Engineer: The target is a bacterial protein of peptidase inhibitor family I36, or possibly one domain of it.

Its sequence: MNGILKKAVVGASMLAGIGIGLAAPAGASFSECDASRVCMWGNNDYNWLIGERASGGGLVNLTGDGNNQMDSWGNRTTRNAAGYGSTGGGGDCQTFQAGERDDNVASWNSDEVTSWKTNGGC

The starting binder, a nanobody: QVQLQESGGGLVQAGGSLRLSCKASGITSSDVNTTWYRQAPGKERELVALIDIDGHAATVDSVKGRFTISRDNVQNTVYLEMNNLKPEDTAVYYCNAYDYALKAHYWGQGTQVTVSS

Structure prediction before any mutation:
Amino acid sequence: MNGILKKAVVGASMLAGIGIGLAAPAGASFSECDASRVCMWGNNDYNWLIGERASGGGLVNLTGDGNNQMDSWGNRTTRNAAGYGSTGGGGDCQTFQAGERDDNVASWNSDEVTSWKTNGGC
Amino acid sequence: QVQLQESGGGLVQAGGSLRLSCKASGITSSDVNTTWYRQAPGKERELVALIDIDGHAATVDSVKGRFTISRDNVQNTVYLEMNNLKPEDTAVYYCNAYDYALKAHYWGQGTQVTVSS
């Protein structure tokens, strides 16, 4: 659905010198994920931030362009979090382990997150 | 080969302090996320503290203000400083290194901490 558009954003880079004036997209690195947050990105390698939440949050649905787009995640908290393939915590579940990150989720988990929580894993 | 060696455990009176060390070899401690876990007899292993490759350190609420995690890149060692110890802190403490590029975990052998009342 939105795959080609979101993948194209990943390629933007800071260009040195004069010319097209492109800036790297905000959120093209893991550092977009503030300390003590759980973060999801719509492309590999922490590109295109689509969600950022503090630990302890209950289940919410993704809406808008980031829905079903997650390809990388980071958990800078001490509590597991989880992403789900359907609204309301439905569908397959993937755990975002506390203190870990994944720059390229497995293909069966790619573009699969429709709802998520930060108060526990699967 | 990658090895993590915990040390610094022992028997201590309640209110006392210990500093645990997780010395790494075969990897550089600043290139991996390091997490301290603990496991008391008959209980599941639980996360206690973490430090990531960007230097972000955090502790779980039950030890907040008493435990501090830090990394010394010169010594290739991650420390867990434990103050105001309580009997509830009695456990085997393990360090874990997570190499997210390889998606691999490495574990130490554990070090016993016993806090007497």

With both chains numbered sequentially, not by an antibody scheme, where is the site?

Analyst: The binder's CDR2 loop and nearby framework face target Ala35, Ser36, Arg76, Thr78 and Arg101. CDR3 meets the target's Glu100 to Asn104 stretch, and CDR1 reaches its Gly99. All structures and effects here come from comparing computed models, not from measurement.

Engineer: In CDR2, binder Leu50 rests against target Thr78 and Gly99, and Asp54 forms a salt bridge with target Arg101. What do L50V and D54G together do to the complex?

Analyst: They are predicted to weaken it greatly. No reliable pose emerges, and this mutant can't apportion the blame.

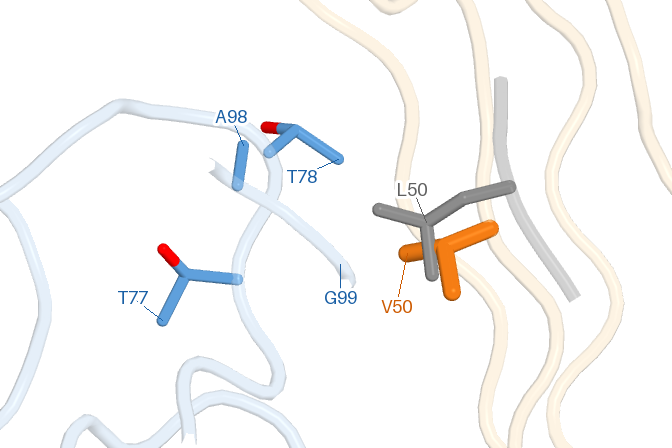
L50V beside target Thr77, Thr78, Ala98 and Gly99, with the old side chain gray, the new one orange and target residues blue. Only one of the repeated predictions is pictured each time, with dashes for its possible hydrogen bonds; the text goes by what most predictions agree on, which may be fewer bonds.

Engineer: Take L50V alone, against the same Thr78 and Gly99. Should I worry?

Analyst: Yes, predicted binding is far worse, again without a dependable pose. Valine is shorter and probably can't fill the space leucine does.

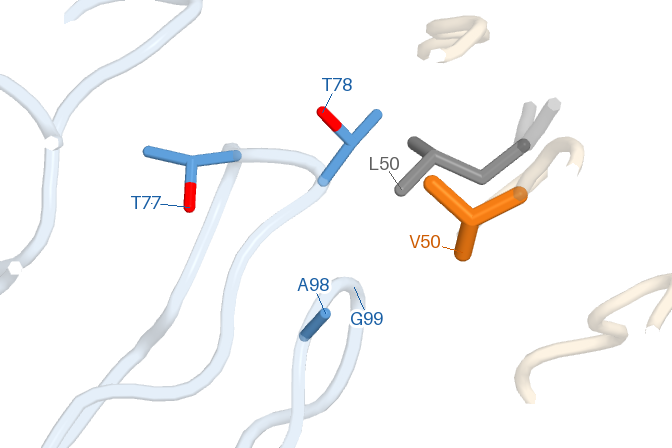
L50V with target Thr77, Thr78, Ala98 and Gly99.

Engineer: Binder Tyr98, in CDR3, lies against target Glu100. Y98R: keep or toss?

Analyst: Either, as predicted binding hardly moves. Arginine adds a salt bridge to Glu100 and binder Tyr100 gains contacts, but binder His105 loses its hydrogen bond to Glu100 and Lys103 its bridge to target Asp102. These may cancel. The starting design remains the current lead.

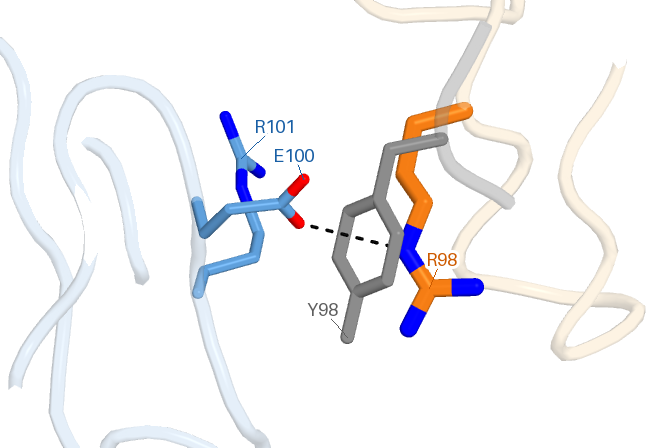
Y98R with target Glu100 and Arg101.

Engineer: Binder Thr59, in CDR2, only grazes target Thr78. Is binding preserved with T59N?

Analyst: Essentially, in the prediction. Asparagine is just as peripheral, which likely explains it. The change isn't carried forward.

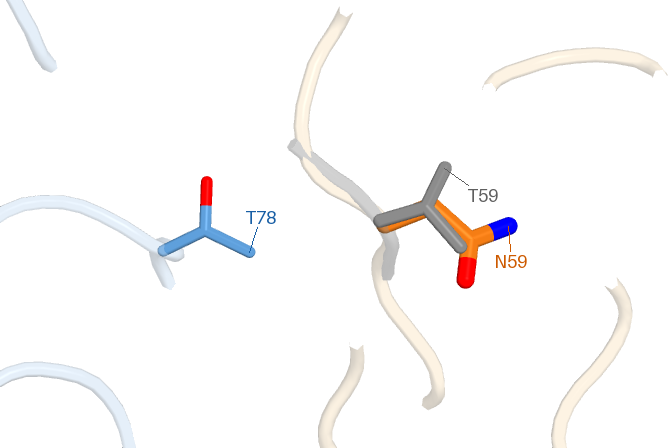
T59N with target Thr78.

Engineer: Binder Asp52, in CDR2, bridges to both target Arg76 and Arg101. Would D52G help or hurt?

Analyst: It is predicted to hurt badly, leaving no credible pose. Glycine presumably leaves the two arginines short of a counter-charge.

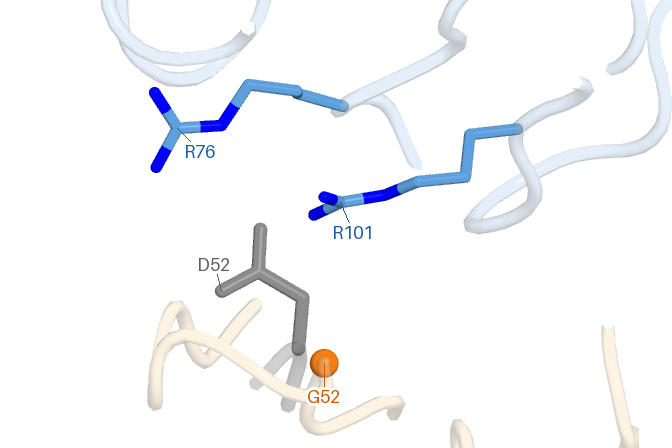
D52G with target Arg76 and Arg101.

Engineer: Binder Lys103, in CDR3, pairs with target Asp102 and hydrogen-bonds to the target's Asn104 backbone. Does K103Y enhance binding?

Analyst: No, predicted binding drops sharply and the pose becomes uncertain. A bulky neutral ring probably can't replace a flexible positive side chain at this acidic patch.

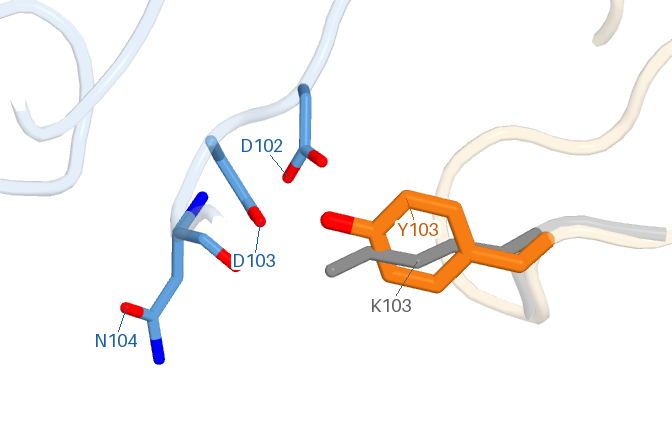
K103Y laid onto the earlier design's pose, with target Asp102, Asp103 and Asn104.

Engineer: Binder Tyr100, in CDR3, sits against target Arg101. What does Y100F do to the complex?

Analyst: It strengthens it in the model, and this becomes the current lead. The ring still meets Arg101, and binder Lys103 now also nestles against target Asp102. Perhaps the hydroxyl costs something to bury, though the contacts don't establish that.

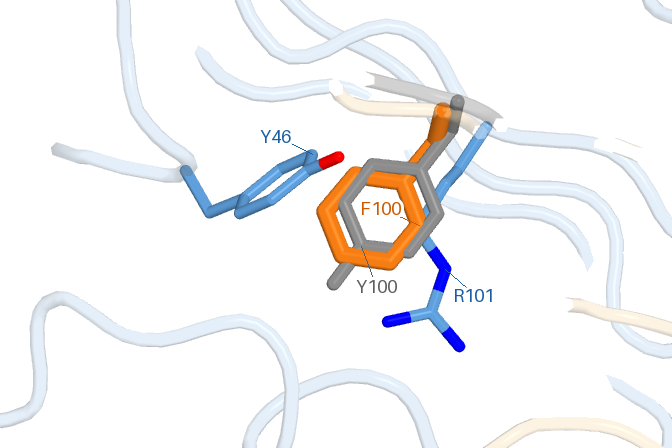
Y100F with target Tyr46 and Arg101.

Engineer: In the current lead, binder Asp52 bridges only to target Arg76. Could D52M wreck binding?

Analyst: It is predicted to worsen it. Methionine touches target Phe30 and Arg76, while binder Asp54 swaps Arg101 for Arg76 and binder Ile53 loses contact with Arg101. Nonpolar contact seems a poor substitute for the charge.

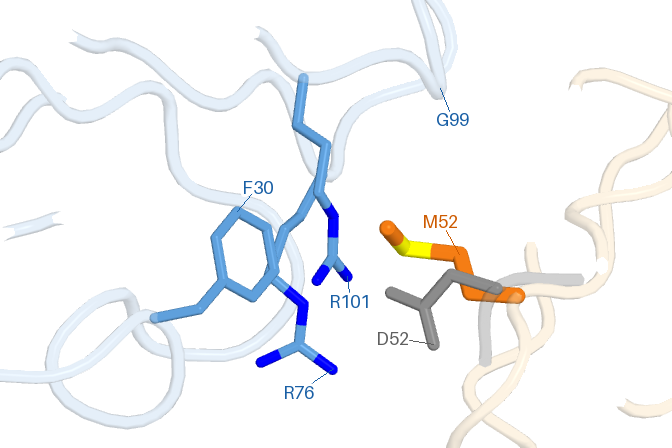
D52M with target Phe30, Arg76, Gly99 and Arg101.

Engineer: Binder Asp54 has its salt bridge to target Arg101. D54Y: keep or toss?

Analyst: Keep; predicted binding improves, giving a new current lead. Tyrosine lies against target Phe30 and Arg76, and binder Lys103 gains a bridge to target Asp103. That apparently outweighs the lost bridge and the contacts that binder Ile53 and His56 give up with Arg101 and Arg76, respectively.

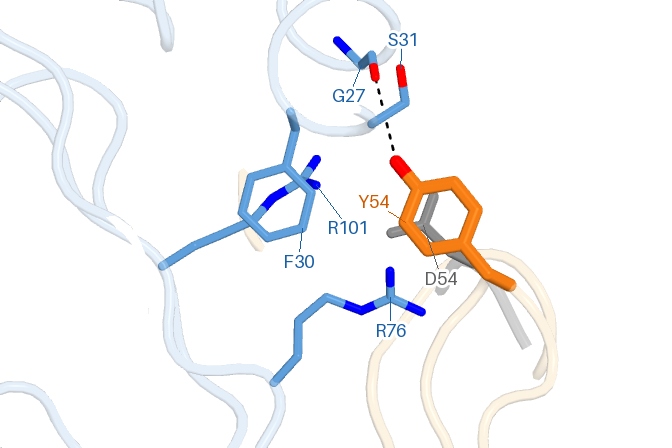
D54Y with target Gly27, Phe30, Ser31, Arg76 and Arg101.

Engineer: Binder Asp52 still pairs with target Arg76. Is binding preserved with D52L?

Analyst: No, it is greatly reduced in the prediction, with no trustworthy pose. Like glycine and methionine, leucine removes the acid, which is the likely problem.

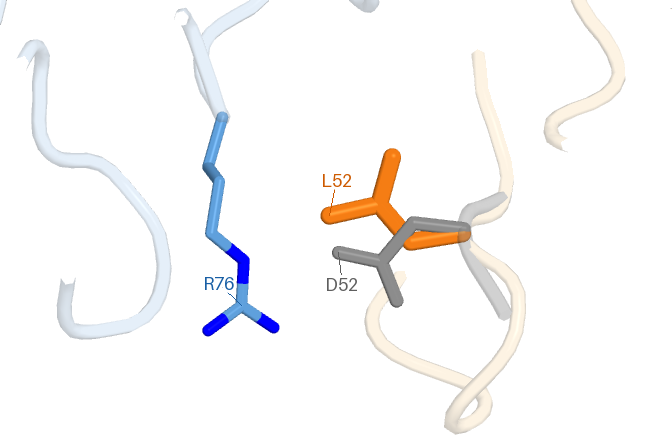
D52L laid onto the earlier design's pose, with target Arg76.

Engineer: In CDR3, binder Tyr98 and His105 both touch target Glu100. His105 hydrogen-bonds to it, and Tyr98 to the target's Arg101 backbone. Would Y98F with H105R help or hurt?

Analyst: Hurt, by the prediction. Phenylalanine stays against Glu100 but loses the backbone bond, and arginine trades histidine's contacts for a salt bridge to Glu100. Either change could be responsible.

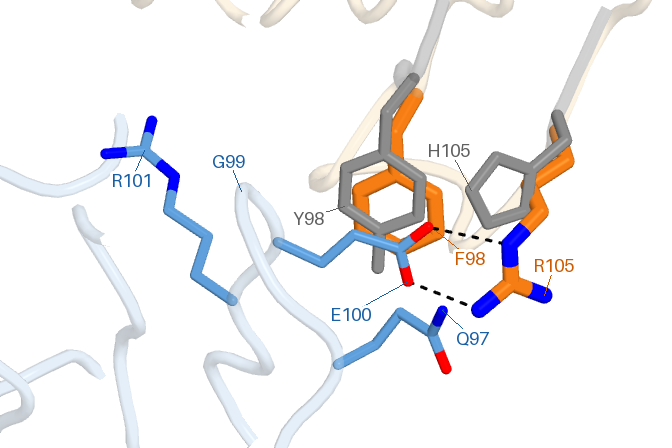
Y98F and H105R with target Gln97, Gly99, Glu100 and Arg101.

Engineer: Binder Phe100 leans on target Arg101. Does F100R enhance binding?

Analyst: No, computed binding is far weaker, and no convincing pose appears. Putting a positive charge against Arg101 probably causes repulsion.

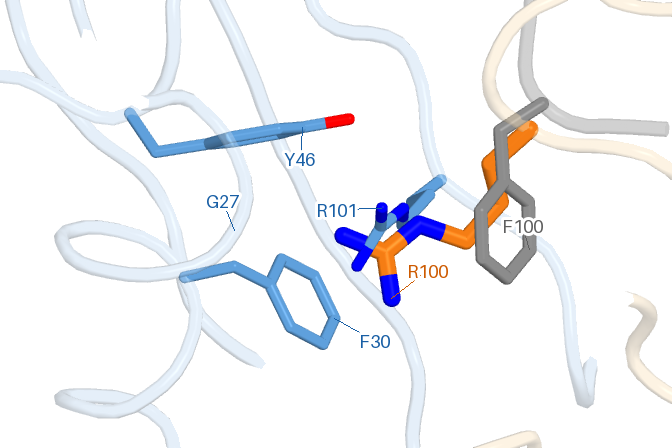
F100R laid onto the earlier design's pose, with target Gly27, Phe30, Tyr46 and Arg101.

Engineer: Binder His56, in CDR2, touches target Ala35 and hydrogen-bonds to target Ser36. What does H56K do to the complex?

Analyst: It is predicted to weaken it severely, with no settled pose. Lysine's charge may be unwelcome so near target Arg76.

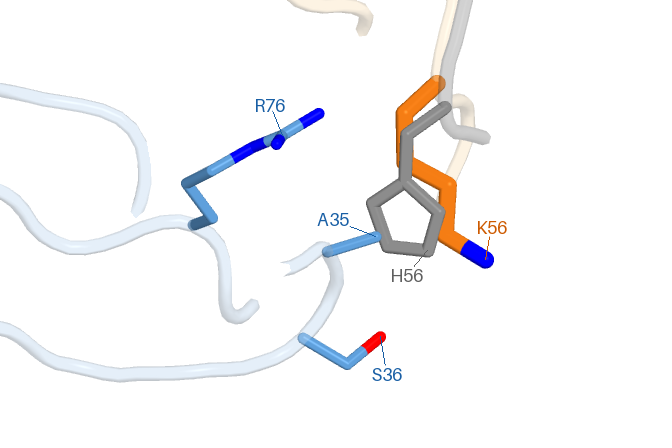
H56K with target Ala35, Ser36 and Arg76.

Engineer: Binder Tyr98 contacts target Glu100 and the Arg101 backbone. Is Y98G cause for worry?

Analyst: Yes, predicted binding worsens. Glycine makes no lasting contact, and binder Lys103 and His105 each lose some of their hold. A large side chain here may brace the rest of CDR3.

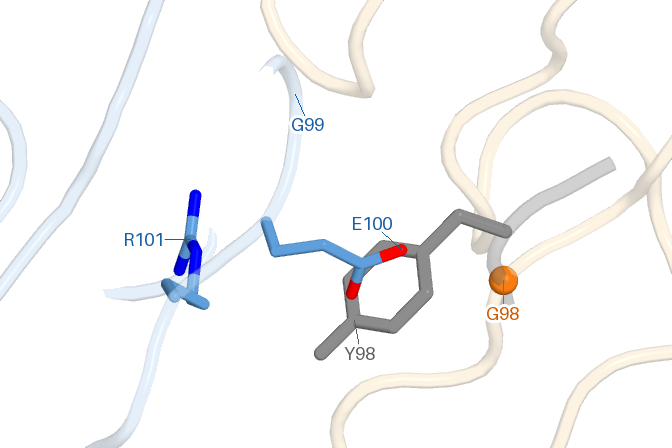
Y98G with target Gly99, Glu100 and Arg101.

Engineer: Binder Tyr54 rests on target Phe30 and Arg76, and Tyr98 on target Glu100 and the Arg101 backbone. Y54D with Y98F: keep or toss?

Analyst: Toss; modelled binding worsens. Asp54 regains Arg101 and binder Ile53 and His56 recover their old contacts, but the Phe30 contact, Tyr98's hydrogen bond and Lys103's bridge to target Asp103 go. That fits the earlier gain from D54Y, though Y98F may contribute.

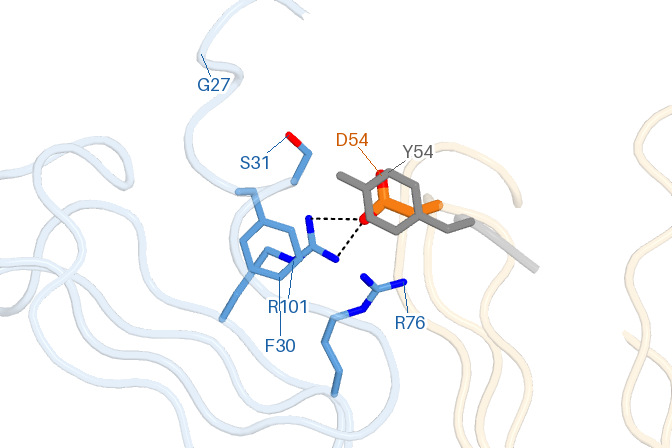
Y54D with target Gly27, Phe30, Ser31, Arg76 and Arg101.

Engineer: Binder Phe100 remains against target Arg101. Is binding preserved on reverting it with F100Y?

Analyst: No, it is predicted to fall. Tyrosine touches the same residue, so the contacts don't say why, but phenylalanine comes out ahead in both backgrounds.

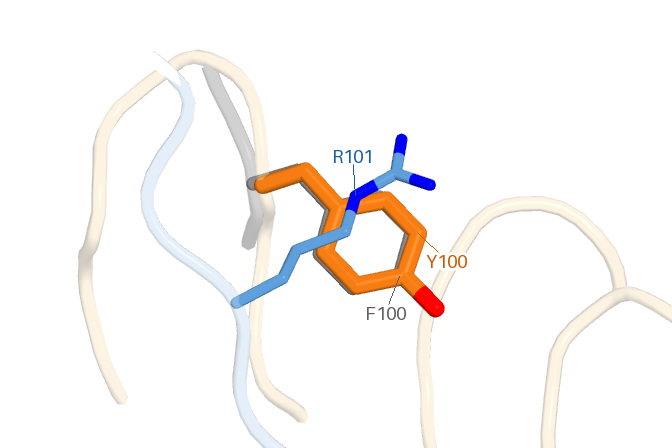
F100Y with target Arg101.

Engineer: Back to binder His56, on target Ala35 and Ser36. Would H56L help or hurt?

Analyst: Neither, really, in the model. Leucine drops the Ser36 hydrogen bond and sits against Ala35 and Arg76. That bond looks replaceable, so lysine's trouble more likely lies in its charge. The current lead keeps histidine.

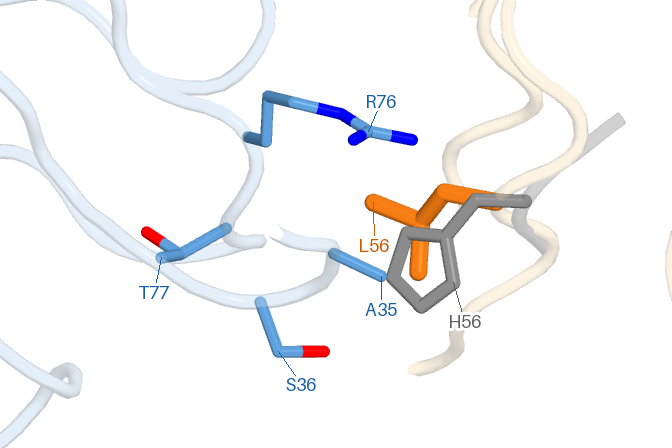
H56L with target Ala35, Ser36, Arg76 and Thr77.

Engineer: Binder Ile53, in CDR2, now just brushes target Arg101, while Tyr98 meets target Glu100 and the Arg101 backbone. Does I53D with Y98F enhance binding?

Analyst: Yes, predicted binding improves, and this becomes the current lead. Asp53 forms a salt bridge with Arg101, Phe98 lies against Glu100 and Arg101, and binder Tyr54 reaches target Ser31. Giving Arg101 an acidic partner again is a plausible reason, but neither change is tested alone.

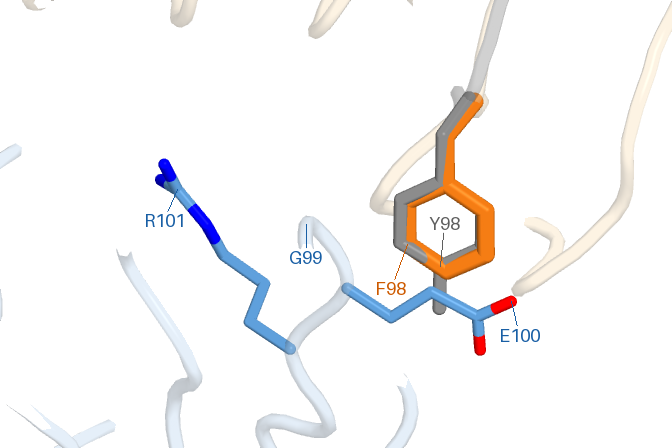
Y98F with target Gly99, Glu100 and Arg101.

Engineer: Binder Asp52 bridges to target Arg76, and His105 touches and hydrogen-bonds to target Glu100. What do D52L and H105R do to the complex?

Analyst: They greatly weaken it in the prediction. Leucine contacts target Arg76 and Gly99, arginine bridges to Glu100, and binder His56 loses its bond to target Ser36. D52L is very damaging alone in an earlier lead, so it may suffice here; H105R's share is unknown.

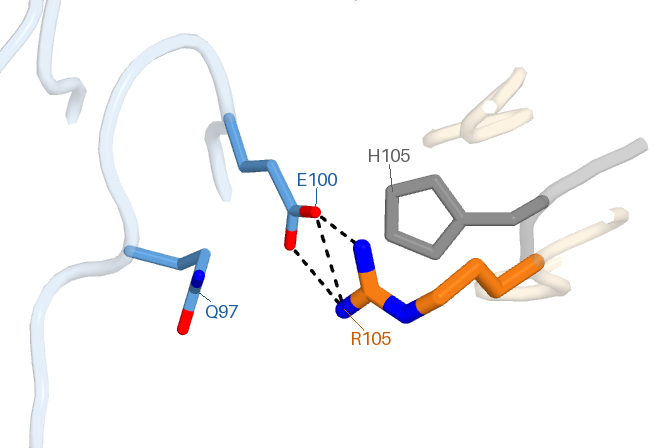
H105R with target Gln97 and Glu100.

Engineer: Which design is best overall?

Analyst: The current lead, carrying I53D, D54Y, Y98F and Y100F. It is predicted to bind far better than the start, with moderate confidence in the modelled interface.

Its sequence: QVQLQESGGGLVQAGGSLRLSCKASGITSSDVNTTWYRQAPGKERELVALIDDYGHAATVDSVKGRFTISRDNVQNTVYLEMNNLKPEDTAVYYCNAFDFALKAHYWGQGTQVTVSS

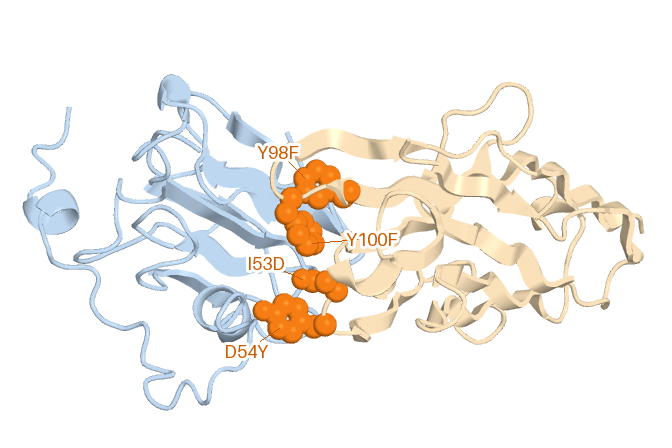
The whole final complex, target pale blue and binder pale orange, with side chains that differ from the start as orange spheres.

Engineer: So what does this target want from a binder?

Analyst: The predictions favor acids facing its arginines: binder Asp52 for Arg76 and, less certainly, Asp53 for Arg101. They favor Tyr54 against target Phe30 and Ser31, Phe100 against Arg101, Leu50 against Thr78, and Lys103 for target Asp102 and Asp103. Binder position 98 seems to need a large side chain beside Glu100, while 56 accepts histidine or leucine.

They argue against removing the acid at 52, shortening 50, putting glycine at 98 or tyrosine at 103, and placing positive charge at 56 or 100. Extra salt bridges to Glu100 show no predicted benefit in these mutants.